# Fitting a minibinder to a DnaB-like helicase domain

The helical surface at this site mixes aromatic and aliphatic side chains with serines and charged groups. A binder has to cover the nonpolar parts while leaving the polar ones with partners or access to water. The target is a DnaB-like helicase N-terminal domain-containing protein from Rhodococcus, and the binder is an 85-residue minibinder. All structures and binding outcomes here are computational predictions and have not been measured experimentally.

Target: MSTPTIRPVGVQNPAAEVLLIGSLLWASTEDVAGAVQWIEPDDLESAALQEILAAMKRLSKSGSATNTTVVHDELRRCGGLSGHRGQLVNKALADATTSGASDLMVRPYAAAVVAEAYRRRYRSLAESLIEFADTLPEVELMPYLTDIGTKCRKHSERLAALRGEL

Starting binder: MDREIFEEFKREMRKYAKYDPEAAELLEELERAEGAGDEEKVVSTIRKALAAMEYDGGSPAANDREGKKHRKRAMKLAVALLAEQ

This is the structural model for those sequences.
């Protein structure tokens, strides 16, 4: 058994959301539509990728392709490429384009993104519940739990749809 | 309910609503309920807003420093308003 002597510093697997966007850039309009209906921009952590996904959802809704050129044109049309934020969006689009993502992996990457978003939100909810146990009046505890539980259930239903479990 | 806290909540919600369509819809519902004098609906709308803002972790607003700031402030104000119940 031996350990590789040196690994490139900073080399890591691309985040699932980068691979998701990358896969959507190469995928057919049918595969894009079948996946993006279950993904919300909020599921992604990167603000730049959220803007790209929002553009892809608009394009998909109108029946347009979601390749790099078309997405870039849509972002430019909406003013999303100007300024410092626009530079970040441009870089994110380029990184996704060259990520090596396969168009056959759209739904697996989508499920990974939506599943990670679910756990992230569940962690945040746990922290809030601890706080609210001390700060909300008793009569408000159950209504809050009900409302947030409904949000969680709808999220899990999107994940199930991506996995073909609906 | 405390009018100063309520007006501040609406101000912070309005600022957050620039980043979140659901927050904008809830603010409109809140203002409609206020105008109708429907105190029960006002409270239930504040409750819905608290849950919605909690669930928005990972949104563009959650990753944007200004949006995150207004969301947190609005949540604290919502808790204060609900504590009056």

Each step mutates the current lead, initially the starting binder, and is compared with it.

## L82E

With L82E, the design ranks far worse. Binder L82, on helix 4, lies against target L136 and E140, whereas the glutamate variant cannot be placed reliably. The mutation probably costs a nonpolar contact while bringing a negative charge up to E140.

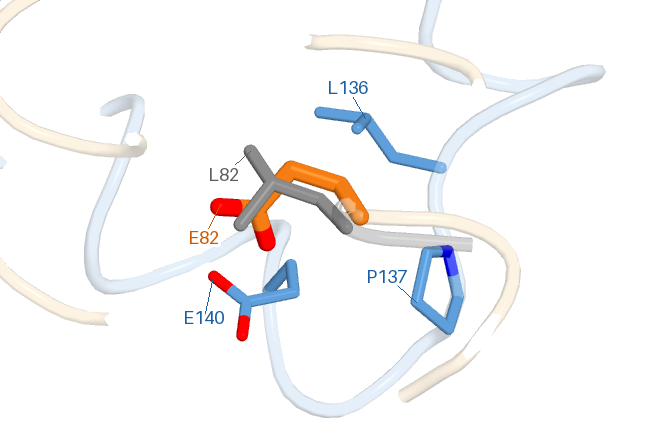
L82E laid onto the earlier pose near target L136, P137 and E140, with the old side chain gray, the new one orange and target residues blue. In every panel, a dashed line is a polar contact in that particular model; some don't hold up in repeat predictions, and the text doesn't count them.

## L82S

L82S is expected to be a much weaker binder, and its placement is also uncertain. Serine carries no charge, so repulsion cannot explain both results. The likelier common cause is loss of the leucine's hydrocarbon surface against target L136.

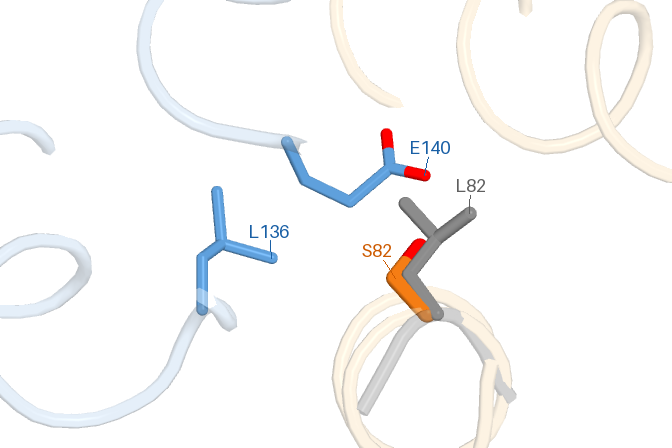
L82S laid onto the earlier pose beside target L136 and E140.

## R47H

R47H makes a far poorer predicted binder. On helix 3, binder R47 forms a salt bridge with target E140 and rests against P143. The variant has no dependable docking geometry, but histidine, shorter and mostly neutral, plausibly lacks the reach and charge for this job.

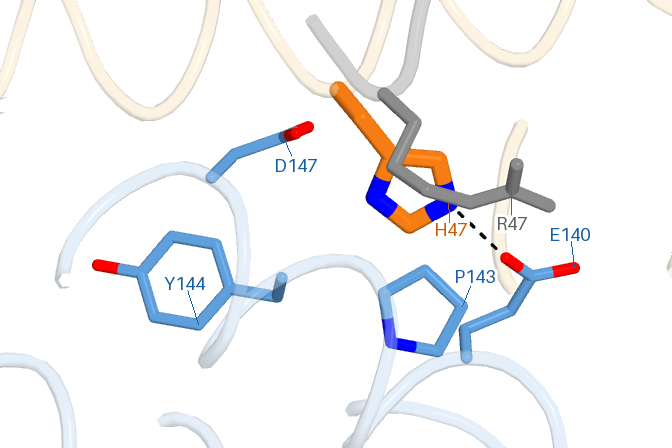
R47H with target E140, P143, Y144 and D147.

## A83E

The A83E variant ranks worse. Binder A83, on helix 4, only grazes target T135 and P137. Glutamate leans on P137, and elsewhere binder D64 loses its salt bridge to target R85. A proline ring offers nothing to satisfy a carboxylate, which may be why the added contact does not pay.

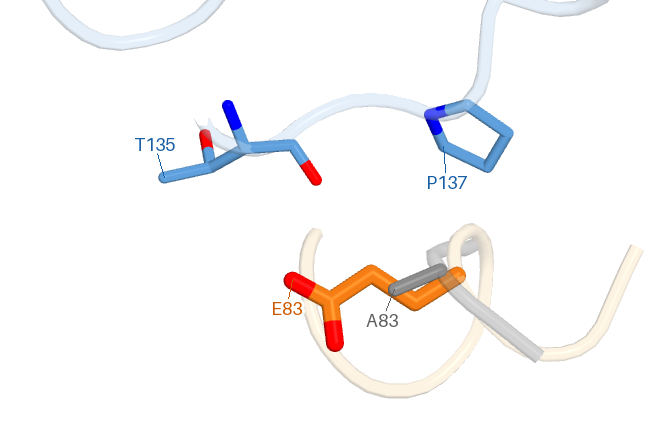
A83E beside target T135 and P137.

## A52S/D64L

A52S/D64L leaves predicted binding essentially unchanged. On helix 3, binder residue 52 skims target K151 as either alanine or serine. In the loop, leucine gives up the D64 salt bridge to target R85 and finds no lasting partner. That bridge looks dispensable, although the serine could be masking a cost. The starting binder remains the current lead.

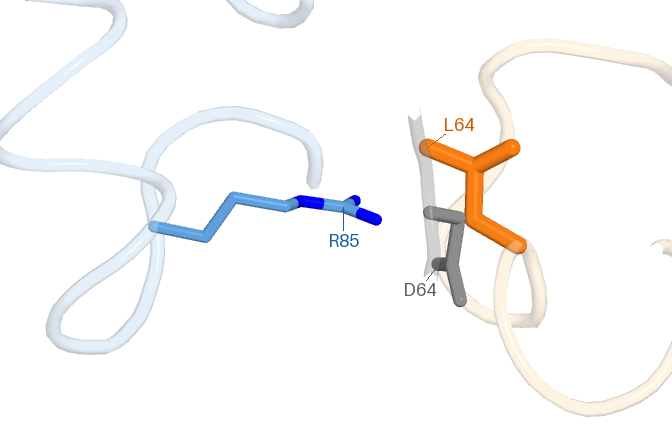
D64L with target R85.

## V79N

V79N is predicted to bind far more weakly. Binder V79, on helix 4, nestles against target F132, T135 and L136, and with asparagine the model settles on no trustworthy arrangement. An amide in this largely nonpolar patch would probably shed water without gaining adequate hydrogen bonds.

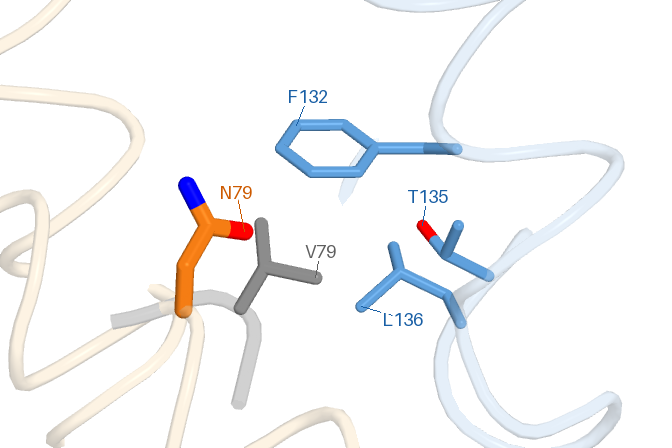
V79N among target F132, T135 and L136.

## G57N

G57N ranks about level with the current lead and is not kept. Binder G57, on helix 3, is just within reach of target D42, and asparagine merely brushes D42 and E40. Binder D56 gains a backbone hydrogen bond to target R121, with no evident benefit.

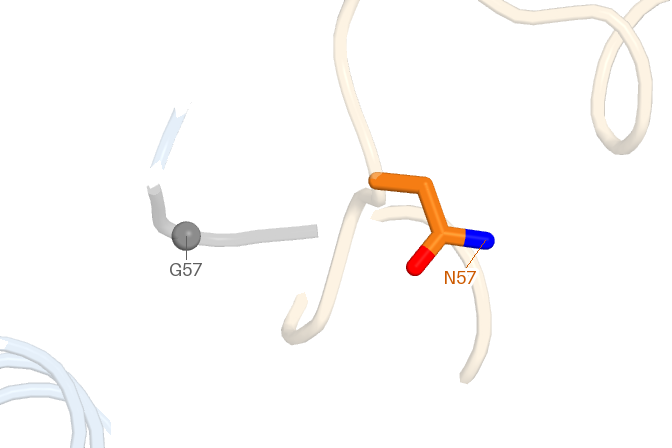
G57N with the old binder laid onto the new pose and no target residue close enough to draw.

## K48R/P60S

K48R/P60S is expected to be a stronger binder and becomes the current lead. Both sites are on helix 3. Binder residue 48 stays at the fringe of target D147, while serine at 60 touches target Q50 more lightly than proline did.

The gains appear elsewhere: binder R47 now lies against target Y144, and binder D56 forms a salt bridge with target K151. Removing a proline may let the helix settle differently, but neither mutation can be credited alone.

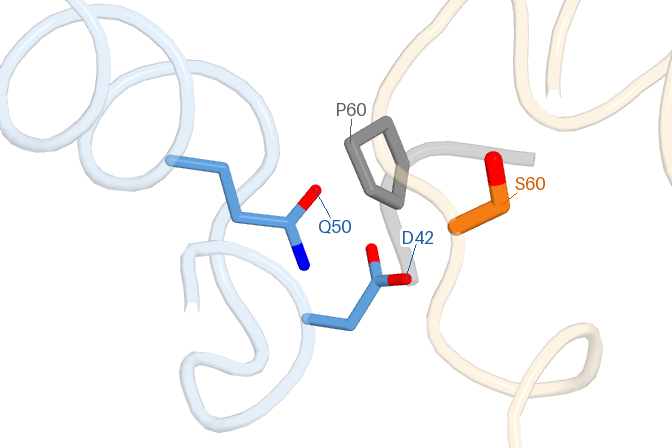
P60S near target D42 and Q50.

## A51V

A51V ranks better and is carried forward. In the middle of helix 3, binder A51 contacts target Y144, D147 and I148. Valine keeps these and reaches K151, suggesting that alanine left room for more hydrocarbon.

The neighbors adjust. Binder R47 adds a salt bridge to target D147, binder L50 loses contact with Y144, and binder E54 trades its hydrogen bond to target S124 for one to Y144.

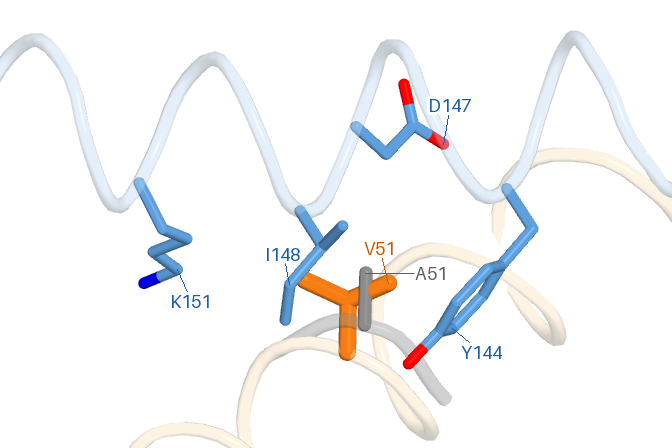
A51V with target Y144, D147, I148 and K151.

## E54V

The E54V design is predicted to bind more tightly and takes over as the current lead. Binder E54, on helix 3, hydrogen-bonds to target S128 and Y144, whereas valine fits against S124, S128, F132 and I148. Binder L50 regains Y144, and binder S59 and L82 pick up contact with target D42 and L136, respectively.

Despite its hydroxyls, this pocket appears to prefer a nonpolar occupant. The glutamate's hydrogen bonds probably did not repay the cost of taking its charge out of water.

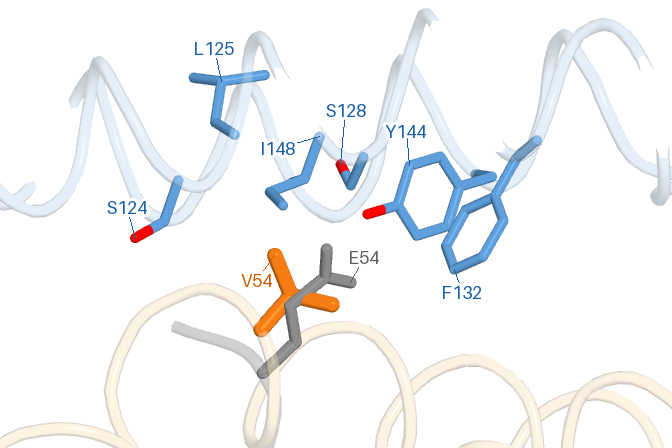
E54V among target S124, L125, S128, F132, Y144 and I148.

## R47N/L50V

R47N/L50V gives a much poorer predicted binder. Asparagine at binder position 47 hydrogen-bonds to target E140 but gives up the salt bridges to E140 and D147 and the contacts with P143 and Y144. A helical turn away, valine at 50 keeps target F132 but loses Y144.

Binder V54 gains a backbone hydrogen bond to target S124, while binder D56 loses target K151 and binder L82 and Q85 leave E140. The result fits the need for arginine suggested by R47H, though the shorter residue at 50 may share the blame.

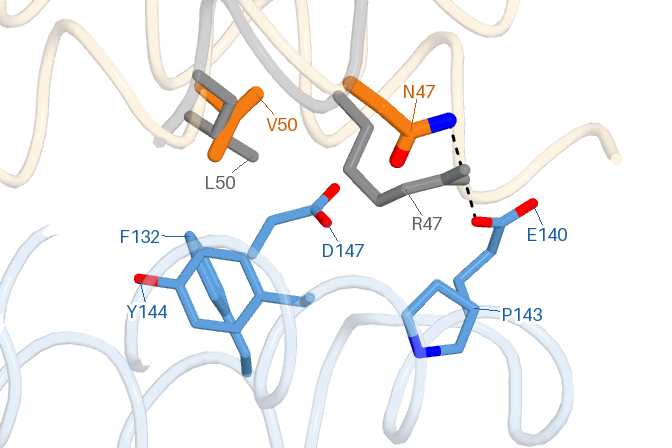
R47N/L50V with target F132, E140, P143, Y144 and D147.

## S59N

S59N makes no appreciable difference to the ranking, so serine stays. Binder S59, on helix 3, touches target D42 and hydrogen-bonds to its backbone. Asparagine keeps only the touch, which suggests that this hydrogen bond contributes little.

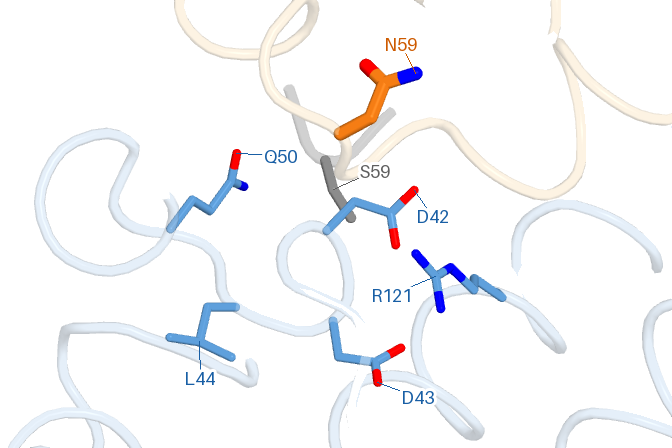
S59N near target D42, D43, L44, Q50 and R121.

## Y55M/L82Y

Y55M/L82Y is expected to be a far weaker binder. On helix 3, binder Y55 spreads across target R121, I148, K151, C152 and H155, hydrogen-bonding to H155 and, through the backbone, to R121. Methionine loses those bonds along with the C152 and H155 contacts. Tyrosine at binder position 82 stays by target E140 but shifts from L136 to P137.

The binder's D56 salt bridge and Q85 contact also go, and gains at its G58 and V79 do not compensate. Both mutations disturb nonpolar contacts, so either could be responsible.

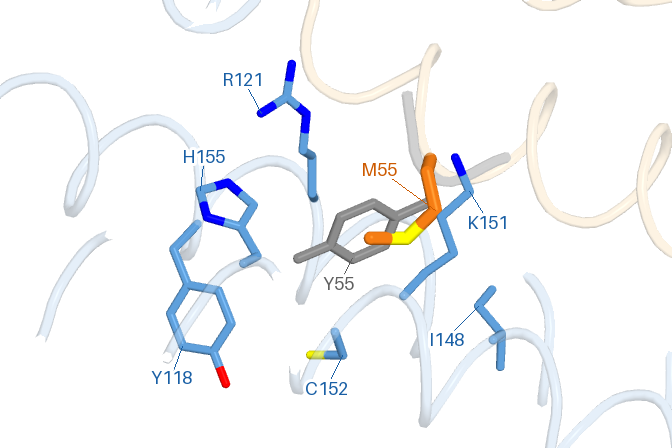
Y55M with target Y118, R121, I148, K151, C152 and H155.

## D56T

With D56T, predicted binding is about the same, and the current lead is retained. Threonine exchanges this helix 3 residue's salt bridge to target K151 for contact with target D42, while binder Y55 gains target L125. Either the bridge is worth little or the new contacts offset its loss.

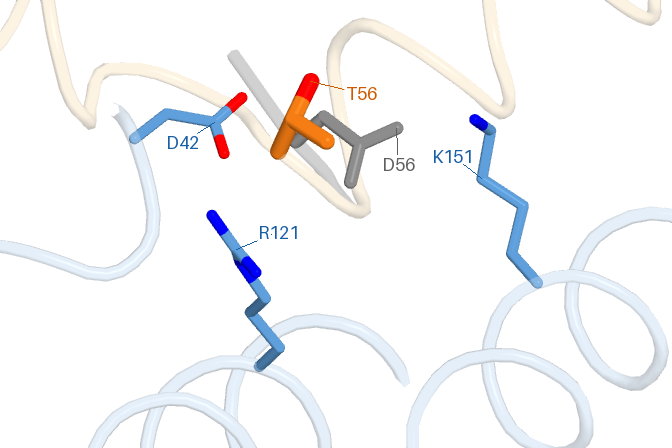
D56T with target D42, R121 and K151.

## V54S/S60P

V54S/S60P ranks worse. Serine at binder position 54 hydrogen-bonds to target Y144 and makes backbone hydrogen bonds with S124 and L125, but loses valine's fit against S128, F132 and I148. Proline at 60 replaces the serine's hydrogen bond to target Q50 with simple contact.

Binder R47 loses target Y144 and D147, and binder Y55 loses its hydrogen bond to R121, although Y55 and binder V79 gain some nonpolar contact. The outcome agrees with a nonpolar preference at 54, but the restored proline may also contribute.

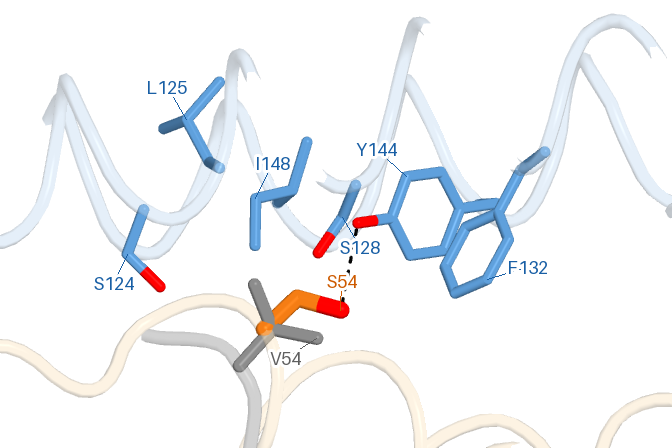
V54S among target S124, L125, S128, F132, Y144 and I148.

## What this target wants

The best design carries K48R/A51V/E54V/P60S. It ranks far better than the starting binder, and its interface is modeled with confidence.

Final binder: MDREIFEEFKREMRKYAKYDPEAAELLEELERAEGAGDEEKVVSTIRRALVAMVYDGGSSAANDREGKKHRKRAMKLAVALLAEQ

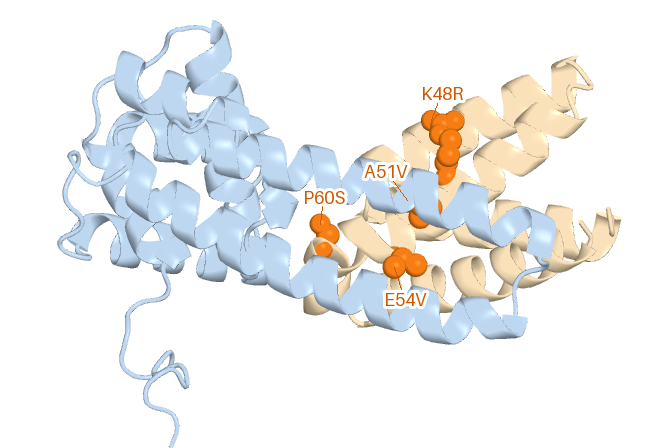
The final complex, with the target pale blue, the binder pale orange and side chains that differ from the start as orange spheres.

The predictions favor a nonpolar face on binder helix 3, with valines at 51 and 54 against the target surface around F132, Y144 and I148. Beside them, the binder needs a long, positive side chain at 47 to reach target E140 and D147. On helix 4, binder V79 and L82 supply aliphatic cover for target F132 and L136.

Binder L50, Y55, R48 and S60 are worth keeping, though each was changed only in combination. Binder positions 56, 57 and 59, and probably 52 and 64, tolerate the substitutions tried.

The models argue against shortening binder R47, placing polar residues at 79 or 82, or putting glutamate at 54 or 83. At the center of this site, they favor a close nonpolar fit over additional hydrogen bonds.